# Fitting an antibody to an acidic site on a peptidase A2 domain

The site on this target, a peptidase A2 domain-containing protein from Methanosarcinales, sets aspartates and glutamates beside a patch of proline, leucine and tyrosine. A binder has to cover the nonpolar surface without stripping water from charged groups and leaving them unpaired. All structures and outcomes described here are computed predictions, plausible but untested by experiment.

Target sequence: MSECIYPYRIIRGVSSPIIPVIIMKGVNMARIYAYVDSGATYSVFSADDAEKLGMDMEMGEPRYLMTGDGGSILIYLHDIKLEIGACTFNAVVGFSDHLGIGFDILGRKSVFERLVFCFDDRREELRILEE

Starting antibody Fv: VH: QVQLVQSGAEVKKPGSSVKVSCKASGYTFKKGQLHWVRQAPGQGLEWMGVIFPNLAFKDYNQRFKGRVTITADESTSTAYMELSSLRSEDTAVYYCARRDPKPTGLGYWGQGTLVTVSS VL: DIVMTQTPLSLSVTPGQPASISCRSSRSLLGSRPHRRLHWYLQKPGQSPQLLIYKAKYRAIGVPDRFSGSGSGTDFTLKISRVEAEDVGVYYCSQKYNLRYTFGQGTKLEIK

A model of the two together, with the target as the first chain:
Amino acid sequence: MSECIYPYRIIRGVSSPIIPVIIMKGVNMARIYAYVDSGATYSVFSADDAEKLGMDMEMGEPRYLMTGDGGSILIYLHDIKLEIGACTFNAVVGFSDHLGIGFDILGRKSVFERLVFCFDDRREELRILEE
Amino acid sequence: QVQLVQSGAEVKKPGSSVKVSCKASGYTFKKGQLHWVRQAPGQGLEWMGVIFPNLAFKDYNQRFKGRVTITADESTSTAYMELSSLRSEDTAVYYCARRDPKPTGLGYWGQGTLVTVSS
Amino acid sequence: DIVMTQTPLSLSVTPGQPASISCRSSRSLLGSRPHRRLHWYLQKPGQSPQLLIYKAKYRAIGVPDRFSGSGSGTDFTLKISRVEAEDVGVYYCSQKYNLRYTFGQGTKLEIK
């Protein structure tokens, strides 16, 4: 078993579990920062992130996701590779134009199914355990 | 190259239905988005809906919800748009158009199908 | 429920002179970089529409460089530096959002 420890990042005065992620498609790659969100079913990244990977975002599988206020957003599902900590794996990730000034989000599908996340608010650290 | 060939003009009575076909060639049909747009005589363009043929995913302009049905047959690379409960206001040229990954707009259009709704 | 408004609705131009068409969205285009969702189309007489400019500023394949697009936010412009006889037709701006297209009402360009 390996363990990676990431300090929380302070965003607008709030210490948050935001970590670096390498995203990859074919020969293209980019480094992003994503909020680790156990309440999200899918990981959702920005349209700008899709562009960094040379992807046509809208050619992915469209899905409506419900938001916390009862509304919905349209995402487009794509298969990409993620590197989180020491782990590189294939994931199904949504991309969306609706991520205004928010962060990219890591959700449960393809990610929490592969990695164990420990939120240590006392130390303000995110611990990642992989198998 | 990419071609979209539509079925011929039709004359329909009010209250009936019309089904316009759009045969695609020159690309992998199931990997695209196919849109339907209409244009009434002397008027502008009005978006009707979209289909992803390989996903059975569809979305419609709410003005037409309940009256428009978009389908696709991957074996023949053909999409269909059916408009029911026709009214005289539905007299228009109906276009299919492919959303092109590069450029990202509606880059390829069918020739149009005139549907005339009259008594 | 976004309305795309074009001005002027009709334009009569002497050959060789410039032309300019404006397109305004009733609301800010959603998401980052709204210019990415704005496109221009030309419909020549008796023809299907054709893509002219995509992402507000890029020319589609085969479009002469006398055509240019610009703008951001809610206000976008199509310019023709020297109008030619083949440019006659109706110009439409469009916004795409969540797979849905909304078109402007069109600007008819004619030769004097």

The prefixes H: and L: mark the binder's heavy and light chains, and target residues have no prefix. Numbering is sequential along each chain.

At the start, L:Arg33, L:Arg36, L:Lys96 and H:Arg99 form salt bridges with the target's acids. H:Phe52 and H:Phe57 rest on Pro62, while the third light-chain loop covers Leu74, Tyr76 and His98.

## Trial 1: L:arginine 33 to serine

L:Arg33, in the first light-chain loop, forms a salt bridge with Asp48. The change is predicted to be harmless, but brings no gain and is not kept. Serine hydrogen-bonds to the same acid, which may offset the lost charge pairing. Elsewhere, H:Pro101 comes to rest on Met59.

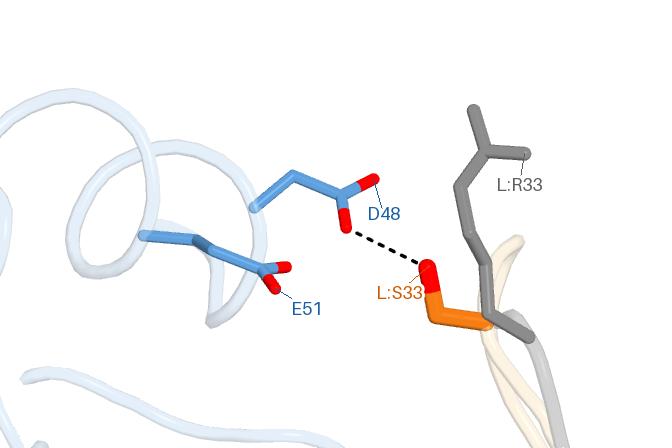
L:Arg33 (gray) changed to serine (orange), with target residues Asp48 and Glu51 in blue. The close-ups each come from a single predicted structure, whose polar contacts are dashed; some don't hold up in repeat predictions, and the text doesn't count them.

## Trial 2: H:leucine 55 to tryptophan

H:Leu55, in the second heavy-chain loop, lies against Glu61. Tryptophan is predicted to be very helpful, giving the best design so far. It spreads over Gly60, Glu61 and Pro62 and hydrogen-bonds to the Gly60 backbone. H:Gln33 also gains a hydrogen bond to Glu58, and H:Phe52 reaches Tyr76. The indole probably suits this stretch because it combines a broad face with an NH donor.

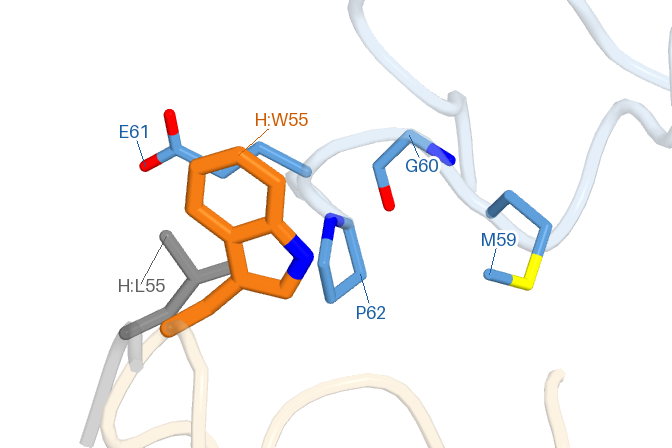
H:Leu55 changed to tryptophan, with Met59, Gly60, Glu61 and Pro62.

## Trial 3: L:leucine 99 to phenylalanine

In the best design so far, L:Leu99 of the third light-chain loop sits against Leu74. This change is predicted to be harmful, so leucine stays. Phenylalanine touches Tyr76 as well as Leu74, so the contacts alone do not explain the result. An aromatic ring may be too bulky here.

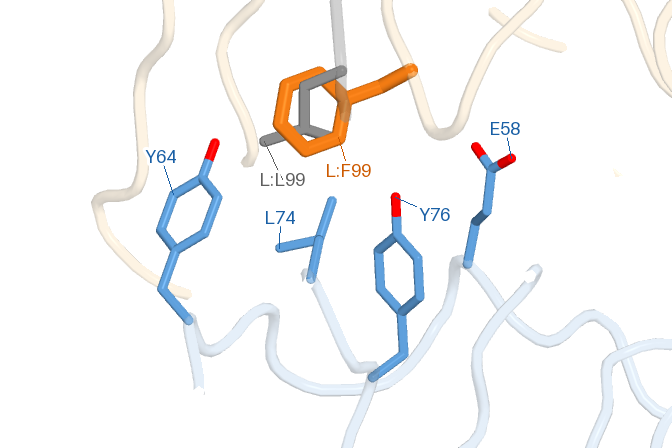
L:Leu99 changed to phenylalanine, with Glu58, Tyr64, Leu74 and Tyr76.

## Trial 4: L:tyrosine 97 to aspartate

L:Tyr97, in the same loop, leans on His98. Aspartate is predicted to be harmless, though it is not adopted. It hydrogen-bonds to His98, while H:Trp55 loses its bond to the Gly60 backbone. The histidine seems to accept either a polar partner or a ring.

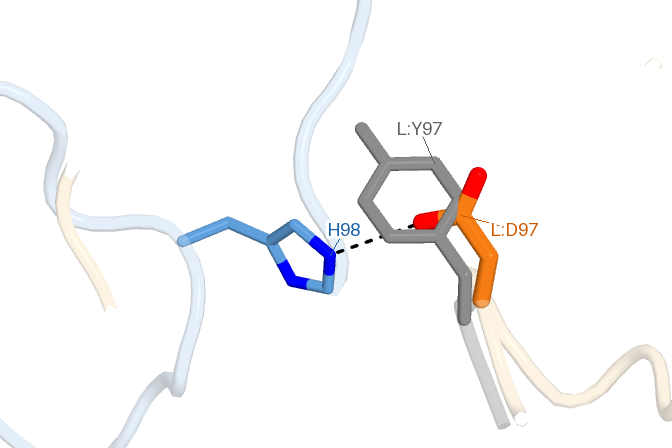
L:Tyr97 changed to aspartate, with His98.

## Trial 5: L:arginine 33 to serine

This change returns with H:Trp55 in place and L:Arg33 still paired with Asp48. The prediction is again neutral, and arginine remains. Serine once more hydrogen-bonds to Asp48, suggesting that an uncharged donor is enough here.

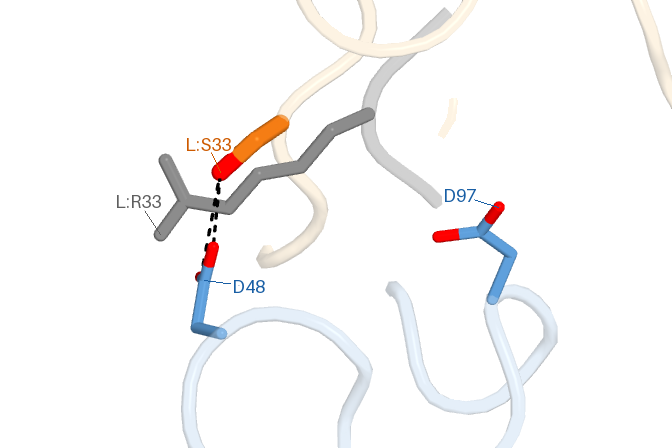
L:Arg33 changed to serine, with Asp48 and Asp97.

## Trial 6: H:lysine 31 to aspartate

H:Lys31, in the first heavy-chain loop, only grazes Met59. Reversing its charge is predicted to be harmless, leaving the best design so far unchanged. Aspartate settles against Met59, an uncharged neighbor that probably has little preference for either sign.

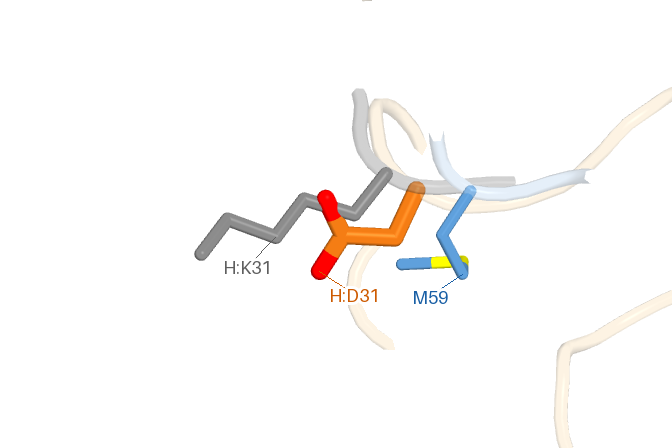
H:Lys31 changed to aspartate, with Met59.

## Trial 7: L:serine 32 to threonine

L:Ser32, in the first light-chain loop, makes no lasting contact with the target. Threonine is predicted to make little difference and is set aside. It brushes Asp97 and Gly100, apparently too lightly for the added methyl group to matter.

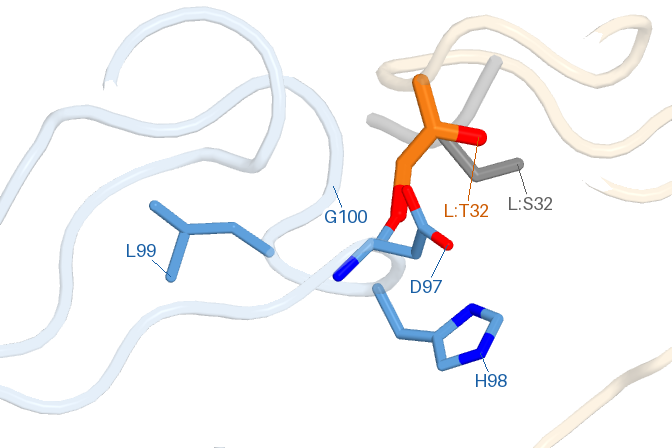
L:Ser32 changed to threonine, with the target's Asp97, His98, Leu99 and Gly100.

## Trial 8: L:arginine 36 to lysine

Further along that loop, L:Arg36 rests on Ala47 and forms salt bridges with Asp48 and Glu51. The swap is predicted to be harmless, but is not carried forward. Lysine pairs only with Glu51, and L:Arg37 loses a salt bridge to Asp97. These charge pairs may individually be worth little, as is common where water competes for them.

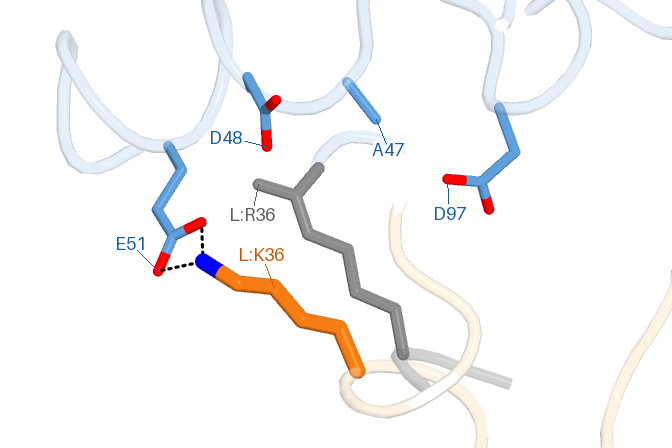
L:Arg36 changed to lysine, with Ala47, Asp48, Glu51 and Asp97.

## Trial 9: H:tryptophan 55 to methionine

H:Trp55 covers Gly60, Glu61 and Pro62 and hydrogen-bonds to the Gly60 backbone. Replacing it is predicted to be very harmful, so tryptophan stays. Methionine still touches Gly60 and Glu61 but gives up Pro62 and the hydrogen bond. The bond from H:Gln33 to Glu58 and the contact of H:Phe52 with Tyr76 also disappear. As with leucine, a nonpolar side chain seems insufficient without the indole's breadth and donor.

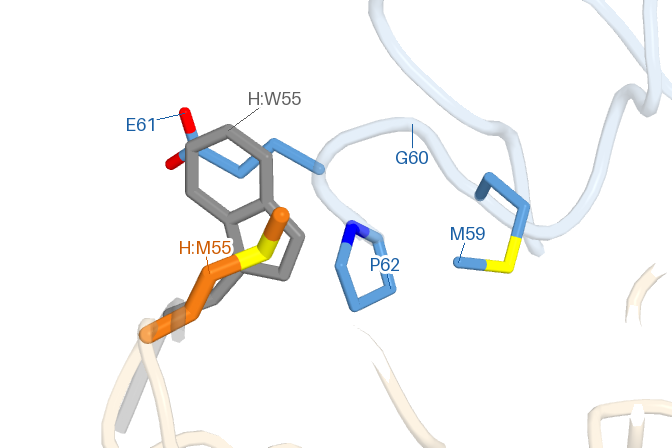
H:Trp55 changed to methionine, with Met59, Gly60, Glu61 and Pro62.

## Trial 10: L:leucine 29 to aspartate

L:Leu29, in the first light-chain loop, has no consistent partner on the target. The change is predicted to be harmless, and leucine is retained. Aspartate finds no partner either, which probably explains why an added negative charge is tolerated.

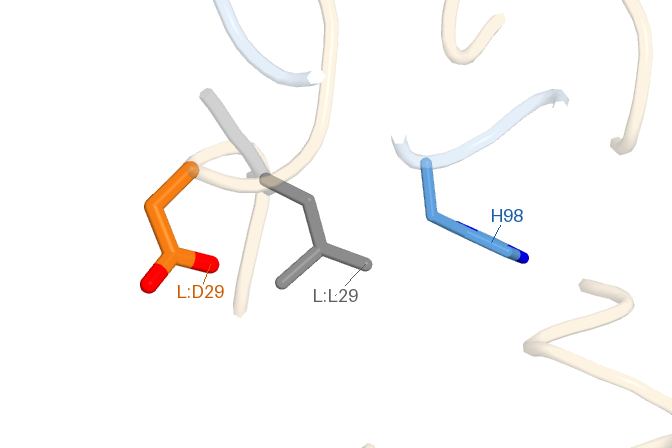
L:Leu29 changed to aspartate, with His98.

## Trial 11: H:aspartate 59 to phenylalanine

H:Asp59, in the second heavy-chain loop, lies against Tyr64 and hydrogen-bonds to it. Predicted to be harmful, the change is dropped. Phenylalanine scarcely reaches Tyr64, and H:Phe57 loses its contact with that residue. Hydrogen bonds from H:Gln33 to Glu58 and from H:Trp55 to the Gly60 backbone also go. The small acceptor may help seat the whole loop in a way that a nonpolar ring cannot.

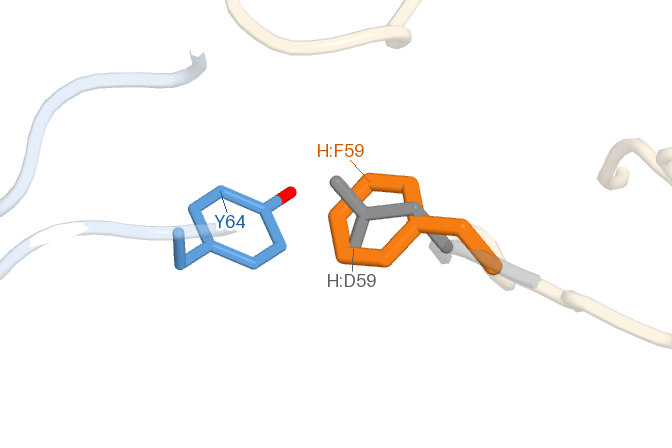
H:Asp59 changed to phenylalanine, with Tyr64.

## Trial 12: L:leucine 99 to proline

L:Leu99 still rests on Leu74. Proline is predicted to be helpful and joins H:Trp55 in the best design so far. It keeps the Leu74 contact, while L:Asn98 now touches and hydrogen-bonds to Tyr76, and H:Phe57 reaches Leu74. The salt bridge from L:Arg37 to Asp97 is lost. Proline's compact ring restricts the backbone, and may both shape the loop and leave its neighbors room to approach.

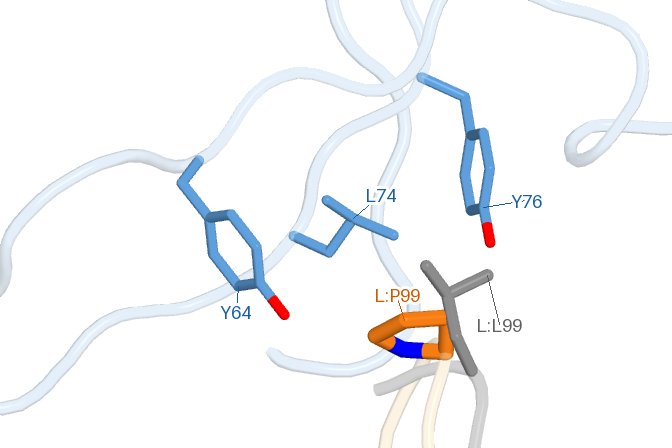
L:Leu99 changed to proline, with Tyr64, Leu74 and Tyr76.

## Trial 13: L:proline 99 to tryptophan

L:Pro99 meets the target at Leu74. Tryptophan here is predicted to be very harmful, and proline is kept. The indole contacts Pro62, Leu74 and Tyr76 and hydrogen-bonds to Tyr76, but the heavy-chain contacts rearrange. H:Phe52 leaves Pro62 for Met59, H:Lys31 loses Met59, H:Gln33 shifts its hydrogen bond to the backbone of Glu58, and H:Trp55 gains one to the Met59 backbone. The large ring probably competes with the heavy chain for space, outweighing its own new contacts.

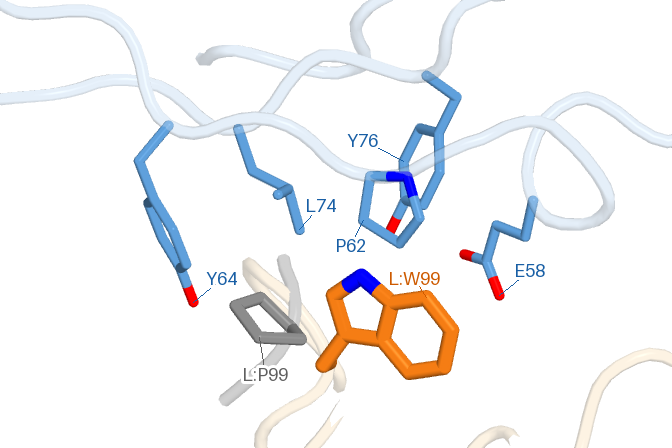
L:Pro99 changed to tryptophan, with Glu58, Pro62, Tyr64, Leu74 and Tyr76.

## Trial 14: H:lysine 31 to aspartate

In the best design so far, H:Lys31 lies against Met59. The charge reversal is again predicted to be harmless and is not taken up. Aspartate preserves the contact, which appears not to depend on charge.

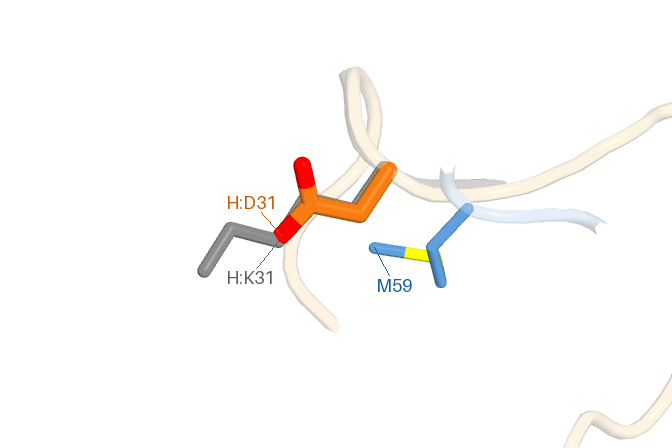
H:Lys31 changed to aspartate, with Met59.

## Trial 15: L:serine 32 to lysine

L:Ser32 now just skims Asp48. Lysine is predicted to be neither helpful nor harmful, so serine stays. The longer side chain reaches Gly102 and hydrogen-bonds to its backbone, without forming a salt bridge. The cost of ordering a flexible lysine may cancel that gain.

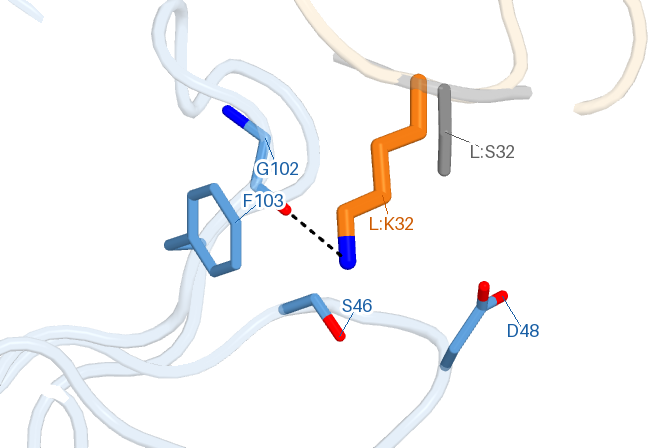
L:Ser32 changed to lysine, with Ser46, Asp48, Gly102 and Phe103.

## Trial 16: L:lysine 96 to arginine

L:Lys96, in the third light-chain loop, forms a salt bridge with Glu58. Arginine is predicted to be harmless, with no advantage to carry forward. The salt bridge persists, L:Asn98 gains a hydrogen bond to Glu58, and L:Arg37 loses contact with His98. Either positive side chain seems to satisfy this acid.

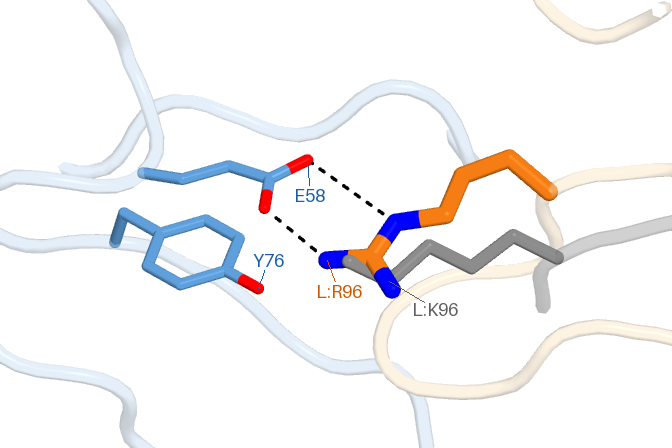
L:Lys96 changed to arginine, with Glu58 and Tyr76.

## The final design

The best design overall carries H:leucine 55 to tryptophan and L:leucine 99 to proline. It is predicted to be far better than the start, and its interface is modelled with confidence.

Final sequence: VH: QVQLVQSGAEVKKPGSSVKVSCKASGYTFKKGQLHWVRQAPGQGLEWMGVIFPNWAFKDYNQRFKGRVTITADESTSTAYMELSSLRSEDTAVYYCARRDPKPTGLGYWGQGTLVTVSS VL: DIVMTQTPLSLSVTPGQPASISCRSSRSLLGSRPHRRLHWYLQKPGQSPQLLIYKAKYRAIGVPDRFSGSGSGTDFTLKISRVEAEDVGVYYCSQKYNPRYTFGQGTKLEIK

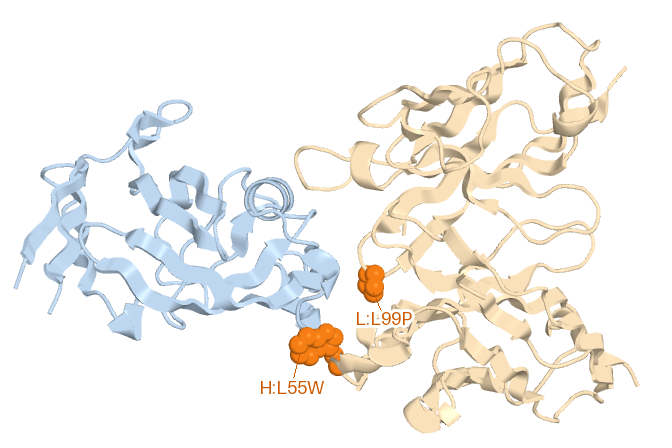
The final complex, with the target pale blue, the binder pale orange, and the changed side chains H:Trp55 and L:Pro99 as orange spheres.

## What this target wants from a binder

The predictions favor a close fit of the second heavy-chain loop and third light-chain loop over Gly60, Glu61, Pro62, Tyr64, Leu74 and Tyr76. H:55 does best with tryptophan, a broad aromatic with a donor, alongside the rings of H:Phe52 and H:Phe57. At H:59, the small acceptor aspartate suits Tyr64. At L:99, compact proline is preferred, with polar L:Asn98 beside it bonding to Tyr76.

Around this core, the modelled interface pairs H:Arg99 with Asp56 and Glu58 and bonds H:Gln33 to Glu58, though neither binder position is varied in these trials. Lysine or arginine serves at L:96. The changes tried in the first light-chain loop, at H:31 and at L:97 are neutral, even when they remove a salt bridge.

The predictions argue against leucine or methionine at H:55, phenylalanine at H:59, and large aromatics at L:99, where touching more of the target gives a poorer design.